# Substitutions in a minibinder against dual specificity protein phosphatase 14

The target was dual specificity protein phosphatase 14 from Rhabditida, possibly a single domain of it. The site comprised its N-terminal strand and a neighboring surface of loops and short helices.

Target sequence: MTSVSFRVNPEYARFDEIVPGLFICGVTELNAENMRKHKITHIINATNEVPNLKSLGNIQRCKLWLEDTPQAYIYPHLELQSDQIQALLTDGGCVLVHCVAGVSRSASICLAYLTKYRCRSLRDAYHWMAKKRPMVRPNIGFWRQLIAFEQEVKKSPGSVRLIRDESQKDKLLPDVYLKLVIPERQKSTDERKDHALDGSKRQSRSPAKRNSFQPILEPLPELVEAHA

Starting 87-residue binder: QEKKRTEKEEKLLEKFLEIFLEEYRKNREKSGSGDEDQTITLSKITDPKDFLSFIAFLVFILNPLPDDSSEITFTFGGKTFTFPFPN

This is the structural model for those sequences.
Amino acid sequence: MTSVSFRVNPEYARFDEIVPGLFICGVTELNAENMRKHKITHIINATNEVPNLKSLGNIQRCKLWLEDTPQAYIYPHLELQSDQIQALLTDGGCVLVHCVAGVSRSASICLAYLTKYRCRSLRDAYHWMAKKRPMVRPNIGFWRQLIAFEQEVKKSPGSVRLIRDESQKDKLLPDVYLKLVIPERQKSTDERKDHALDGSKRQSRSPAKRNSFQPILEPLPELVEAHA
Amino acid sequence: QEKKRTEKEEKLLEKFLEIFLEEYRKNREKSGSGDEDQTITLSKITDPKDFLSFIAFLVFILNPLPDDSSEITFTFGGKTFTFPFPN
């Protein structure tokens, strides 16, 4: 008899809905029951090492062929997949983004989408993601690329800074990894630059007031990406 | 490194991973908890080379972050092995 005995950390063994219709997981949750239960219509496989699994059903697939290393070039995928996710969700699709553990490659794709379409900033996107899936932890190279992505799509200096780790001299971390990071004390004033119209802004501050999906957005350009 | 699989190796990995994930799902439904040891029978993997290759892949995917004391025990040929190995 051939057998394997193991224990999975339950924090990784999660199938999480980030926003209505957008899901993230690691490989341990890739099964047909989860696909059917959540009505998954599209799977983005953000790895090179995990094969596309036919047993998950007749579901549209996109494989990004990414390594989880600081040197991996994820930026073009941030652009393409964030737009594709928005188009798919707007059309009523349900999208799963996965990698091996669901914490770096797939999280970076989801963060790009949230930053561009659902949140005011990458910082807000990370805090939203971490609330839904606490183990989210993109590698430092992906953070550099996410920061550049935010700067481009928001036309801003950015919301996340890379800082030195006190305990590891040549190591940088995003400031959002530190529990004691003091929120920038400010920038709520950017949301208040509309003081001149104070009488009408009473509900614009609630995240729940912005429906999770935009009803209609500009269609995405057709993907020209070859089989990945 | 293991990214350079032959077509045959890729098909075997796909097959074995599908078997593993379905059995894992079934076991987790029965236990109702995710923090118990799981034991999965892989009797359809009969070639020792194929089995060891799949175990190496499982070790990789079940310990994706710095080791937090996850253990993997496997039985093949009537012998039992545990990873991580003692120092």
């Amino acid at each position: 008899m051939t057998s394997v005995s193991f224990r999975v950390n339950p924090e990784y063994a999660r199938f999480d809905e980030i926003v209505p219709g957008l899901f993230i997981c690691g490989v341990t949750e890739l099964n047909a029951e989860n696909m059917r239960k959540h009505k998954i219509t599209h799977i983005i496989n953000a790895t090179n090492e995990v094969p596309n699994l036919k047993s998950l059903g007749n579901i549209q697939r996109c494989k990004l062929w990414l390594e989880d290393t600081p040197q991996a070039y994820i930026y073009p995928h941030l652009e393409l997949q964030s737009d594709q996710i928005q188009a798919l969700l707007t059309d009523g699709g349900c999208v799963l983004v996965h990698c091996v553990a669901g914490v770096s490659r797939s999280a970076s794709i989801c963060l790009a989408y949230l930053t561009k379409y659902r949140c005011r900033s990458l910082r807000d996107a990370y805090h939203w993601m971490a609330k839904k899936r606490p183990m989210v932890r993109p590698n430092i190279g992906f953070w550099r690329q996410l920061i550049a992505f935010e700067q481009e799509v928001k036309k801003s200096p950015g919301s996340v800074r890379l800082i030195r780790d006190e305990s590891q001299k040549d190591k940088l971390l995003p400031d959002v990894y530190l529990k004691l990071v003091i929120p920038e004390r400010q920038k709520s004033t950017d949301e208040r630059k509309d003081h001149a119209l104070d009488g009408s802004k009473r509900q614009s501050r609630s995240p729940a007031k912005r429906n999770s999906f935009q009803p209609i957005l500009e269609p995405l350009p057709e993907l020209v990406e070859a089989h990945a | 490194q293991e990214k350079k699989r032959t077509e045959k190796e890729e098909k075997l990995l796909e097959k074995f991973l599908e078997i593993f994930l379905e059995e894992y799902r079934k076991n987790r439904e029965k236990s109702g908890s995710g923090d118990e040891d799981q034991t999965i029978t892989l009797s359809k993997i009969t070639d020792p080379k194929d089995f060891l290759s799949f175990i190496a892949f499982l070790v990789f995917i079940l310990n994706p972050l710095p080791d937090d004391s996850s253990e993997i025990t496997f039985t093949f040929g009537g012998k039992t092995f545990t990873f991580p190995f003692p120092n």

All structures and binding effects described here were computed, and none has been tested experimentally. Each round applied two binder substitutions to the current lead, initially the starting design.

## Round 1: L to A at position 42, F to Y at position 74

Binder L42 formed a backbone hydrogen bond with target T2, and F74 packed against target V4. The pair was predicted to be unfavorable for binding. Both contacts persisted, but the binder shifted and its E18 lost bonds to the backbone of target K54 and S55. A smaller side chain or an added hydroxyl may have disturbed packing beside the strand.

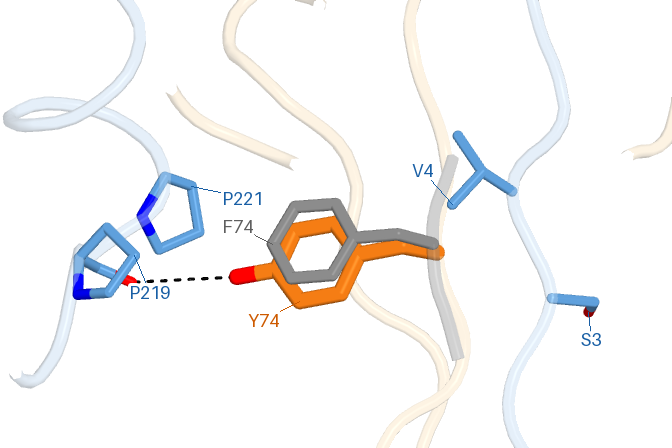
F to Y at position 74 near target S3 and V4, with the old side chain gray (superimposed on the new pose), the new one orange and target residues blue. In every panel, a dashed line is a polar contact in that particular model; the text goes by what most predictions agree on, which may be fewer bonds.

## Round 2: E to D at position 10, I to L at position 55

Binder E10 grazed target P51 and K63, while I55 grazed target V4. With these substitutions in place, predicted binding fell. Neither new residue held a steady contact, and packing against target P51, L30 and Y12 diminished elsewhere, suggesting indirect effects on the binder's helices.

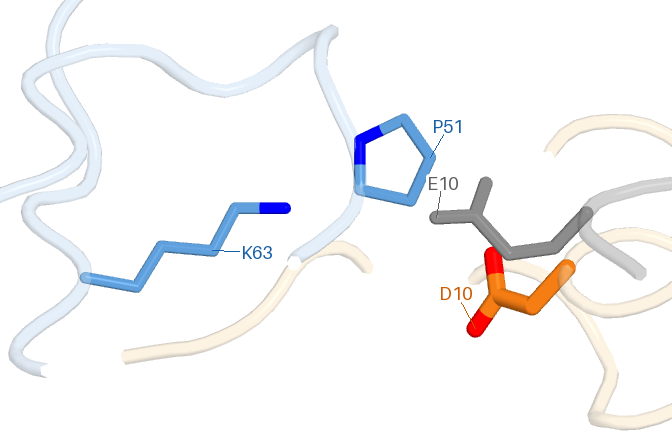
E to D at position 10, with target P51 and K63.

## Round 3: L to T at position 42, T to H at position 75

Binder L42 and T75 made backbone hydrogen bonds with target T2 and S3, respectively. The changes decreased the binder's predicted affinity. Both bonds survived and T42 added another to target T2, but binder R5 moved near the like-charged target K63 and E18 lost backbone partners, which may have outweighed the gain.

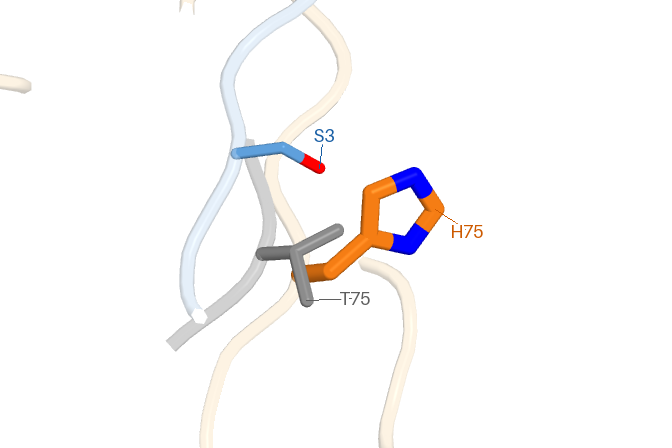
T to H at position 75 beside target S3, with the old binder superimposed.

## Round 4: I to F at position 61, T to H at position 73

Binder I61 packed against target V27 and V100, and T73 paired with the backbone of target S5. The substitutions were predicted to be strongly unfavorable. H73 kept the pairing and added packing, whereas F61 left both valines for target V50. The ring may have fitted poorly where the branched aliphatic side chain had sat.

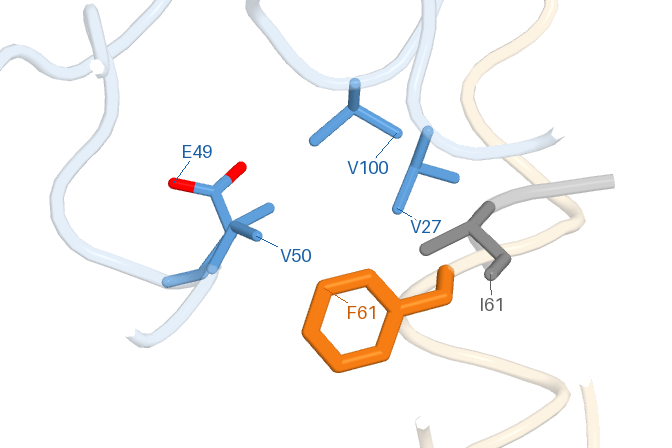
I to F at position 61, with target V27, E49, V50 and V100.

## Round 5: Y to F at position 24, I to L at position 40

Binder Y24 rested on target F6 and V8, while I40 bonded to the backbone of target V4 and packed on F6. With both changes, modeled binding fell. These contacts remained and F24 also reached target T28, although binder F76 left target T2. The contacts offered no clear explanation.

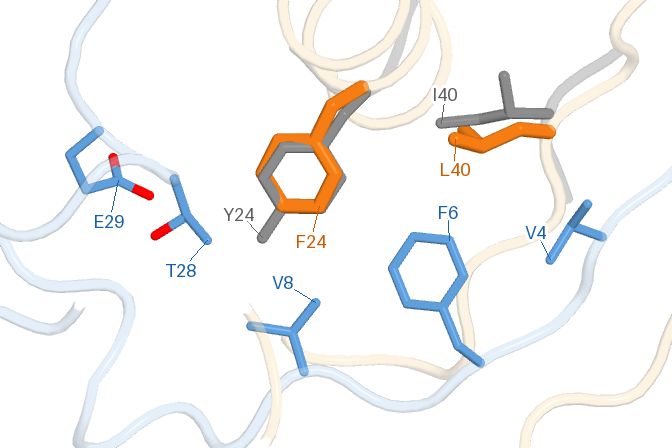
Y to F at position 24 and I to L at position 40 near target V4, F6, V8 and T28, with the old binder superimposed.

## Round 6: R to H at position 5, F to V at position 20

Binder R5 lay against target E49 and bonded to its backbone, and F20 packed on target F6. The changes sharply decreased predicted affinity. The complex could not be modeled with confidence, so new contacts were unknown. Either shorter side chain might have failed to reach its partner.

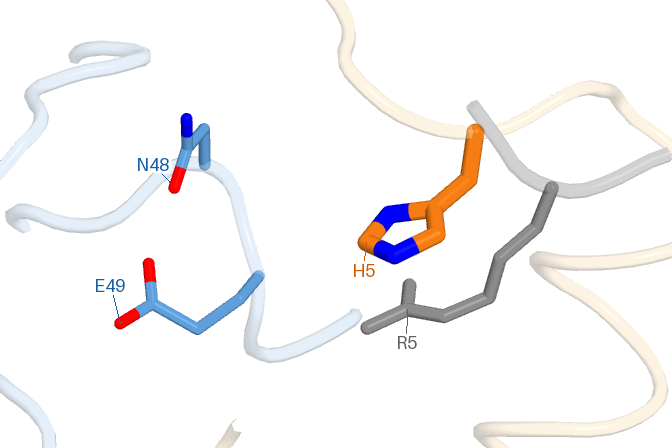
R to H at position 5, with target N48 and E49.

## Round 7: E to A at position 18, Q to H at position 38

Binder E18 packed on target L53 and S55 and hydrogen-bonded to K54 and S55. Binder Q38 paired with the backbone of target F6 and packed against it. The substitutions were predicted to be favorable, and this design became the current lead.

A18 only brushed target S55, while H38 kept the F6 contacts and added target V8. Nearby, binder E36 gained a salt bridge to target R7, a backbone bond with V8 and packing on P10. Extended strand pairing plausibly outweighed the lost bonds, though neither substitution was tested alone.

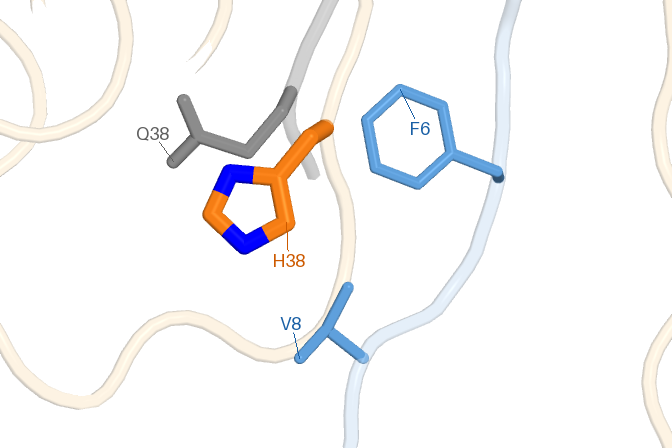
Q to H at position 38, with target F6 and V8.

## Round 8: L to W at position 42, T to I at position 73

Binder L42 bonded to the backbone of target T2 and now packed on V4, while T73 paired with target S5. With these substitutions, predicted binding fell steeply. The backbone bonds held, but W42 lost the V4 contact and the binder shifted, breaking bonds to target E49 and K54. The indole may have been too bulky.

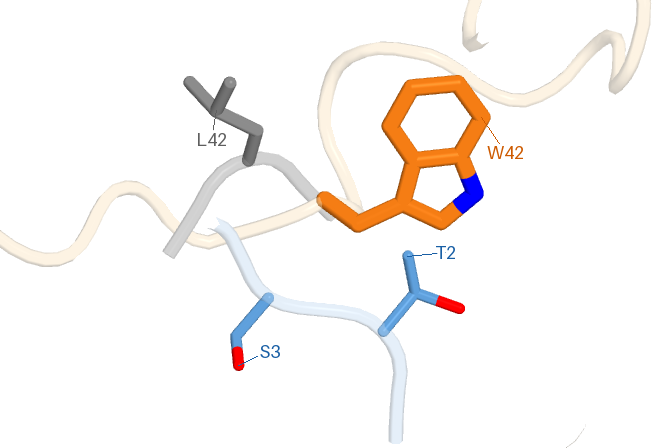
L to W at position 42 near target T2 and S3, with the old binder superimposed.

## Round 9: L to A at position 13, Y to L at position 24

Binder L13 packed on target P51, and Y24 on target F6, V8 and T28. The changes greatly decreased computed affinity. A13 still touched P51, but L24 retained only T28, suggesting that leucine could not span the surface covered by the ring.

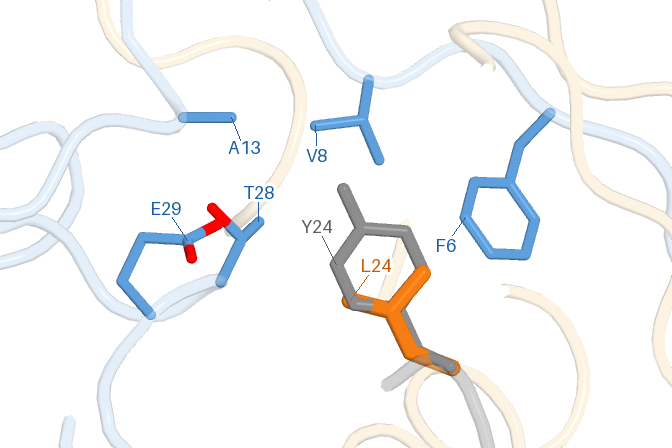
Y to L at position 24, with target F6, V8 and T28.

## Round 10: L to M at position 13, Y to H at position 24

Binder L13 again started against target P51, and Y24 against target F6, V8 and T28. This pair was predicted to be strongly unfavorable. The pose shifted, M13 moved to target E49, and H24 gained a hydrogen bond to target E29 but lost F6. The polar bond probably compensated poorly for lost hydrophobic packing.

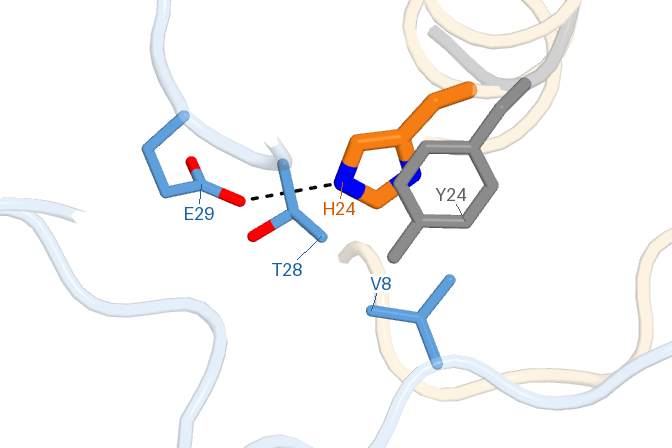
Y to H at position 24 near target V8, T28 and E29, with the old binder superimposed.

## Round 11: K to V at position 4, E to D at position 36

Binder K4 had no stable target contact, whereas E36 engaged target R7, V8 and P10. With both substitutions, predicted binding stayed about level, and the current lead was retained. V4 of the binder remained uninvolved, and D36 preserved the salt bridge, backbone bond and packing, suggesting that either acid suited this position.

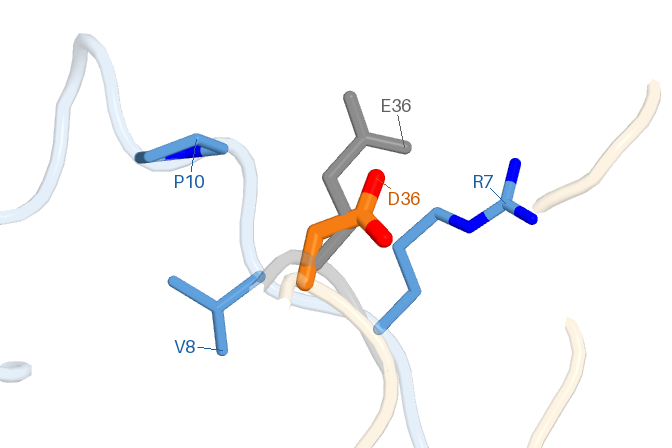
E to D at position 36, with target R7, V8 and P10.

## Round 12: F to N at position 20, G to N at position 34

Binder F20 packed on target F6, and G34 lightly touched target P10. The changes markedly decreased predicted affinity. Neither asparagine made a steady contact, and the salt bridge from binder E36 to target R7 disappeared. A small amide was probably a poor partner for F6, and replacing glycine may have constrained the loop.

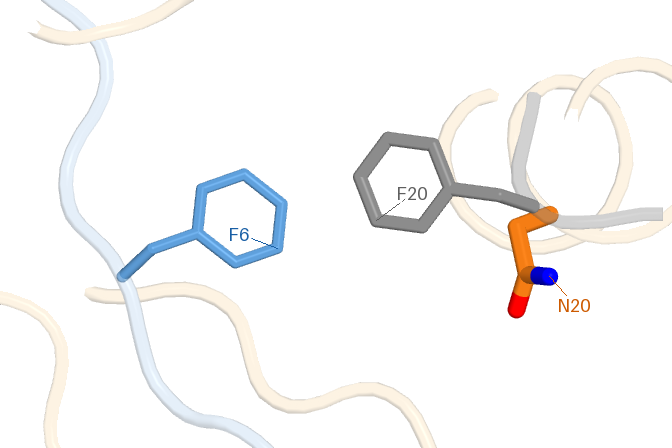
F to N at position 20, with target F6.

## Round 13: P to A at position 66, T to I at position 73

Binder P66 lacked a steady target contact, and T73 paired with the backbone of target S5. The substitutions were predicted to be favorable, and this design became the current lead.

I73 kept the pairing and A66 packed on target R7. Binder L65 gained a backbone bond with target N9 and packing on V100 and A101, although some contacts with target V8, Y12 and P51 were lost. Removing proline may have let the helix end settle against the target. Isoleucine, which suits strands, may also have contributed, and its presence here pointed to W42 as the likelier liability in round 8.

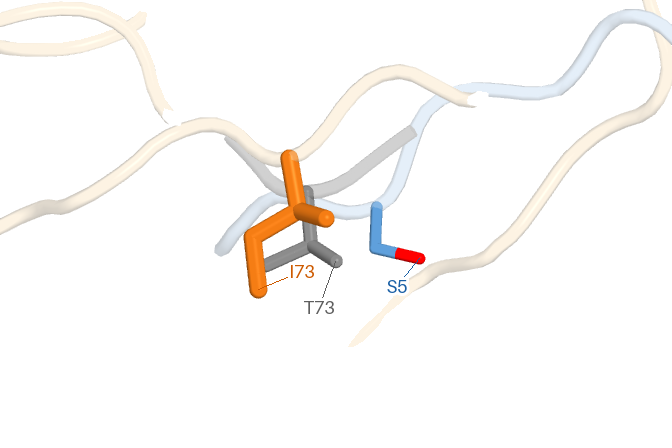
T to I at position 73, with target S5.

## Round 14: L to N at position 42, F to H at position 76

Binder L42 and F76 both packed on target T2, with L42 also bonded to its backbone. With these substitutions, modeled binding fell sharply. N42 kept the backbone bond and H76 hydrogen-bonded to T2, but both lost their packing, and the E36 salt bridge to target R7 broke. This end of the strand appeared to favor nonpolar cover.

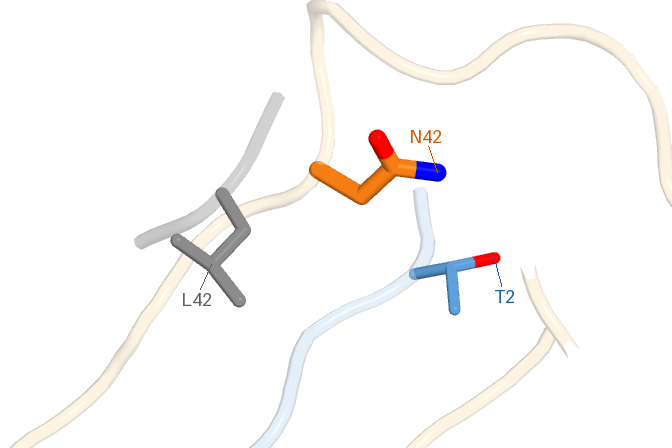
L to N at position 42 beside target T2, with the old binder superimposed.

## Round 15: L to F at position 13, D to W at position 35

Binder L13 now only grazed target P51, and D35 grazed target V8 and P10. The changes decreased predicted affinity. F13 packed on target E49 and P51, and W35 along target R7 to P10, but binder E14 lost contacts with target L53 and K54, and R25 left target N31. The added bulk may have displaced the first helix.

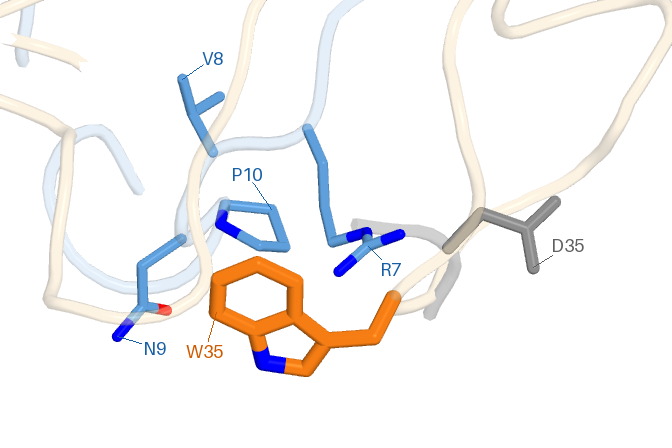
D to W at position 35, with target R7, V8, N9 and P10.

## Final design and preferences of the site

The best design came from round 13 and carried E to A at position 18, Q to H at position 38, P to A at position 66 and T to I at position 73. Its interface was modeled with confidence, and its predicted binding far exceeded that of the starting design.

Final sequence: QEKKRTEKEEKLLEKFLAIFLEEYRKNREKSGSGDEDHTITLSKITDPKDFLSFIAFLVFILNPLADDSSEIIFTFGGKTFTFPFPN

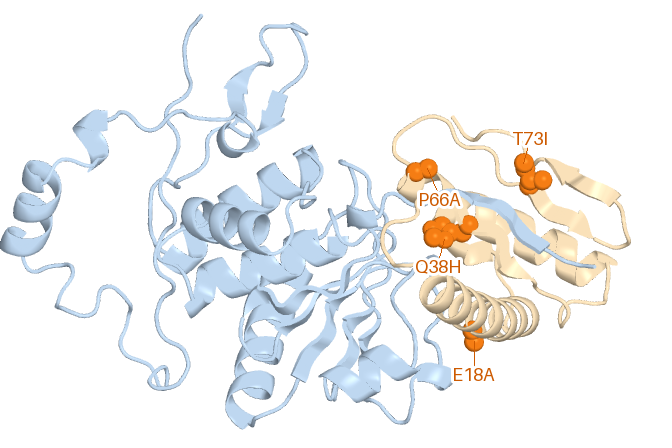
The final complex, with the target pale blue, the binder pale orange and side chains that differ from the start as orange spheres.

The predictions favored a binder that paired with both edges of the target's N-terminal strand, through backbone bonds from positions 36, 38, 40 and 42 on one side and 73 and 75 on the other. Target F6 was best enclosed by binder F20, Y24, H38, I40, L62 and I72, and target T2 by nonpolar L42, F51 and F76. Aliphatic I61 and L65 suited the surface around target V100, with alanine at position 66, while binder L17 and L21 covered target P51, L53, T28 and L30. Complementary charges lined the rim: acids at binder positions 36 and 37 faced target R7, binder E14 faced K54, and binder R28 faced E29.

Because substitutions came in pairs, individual preferences remained inferences. The predictions argued against smaller or more polar side chains at positions 20 and 24, replacing leucine at 13 or 42, an aromatic ring at 61, and trading nonpolar packing for a hydrogen bond.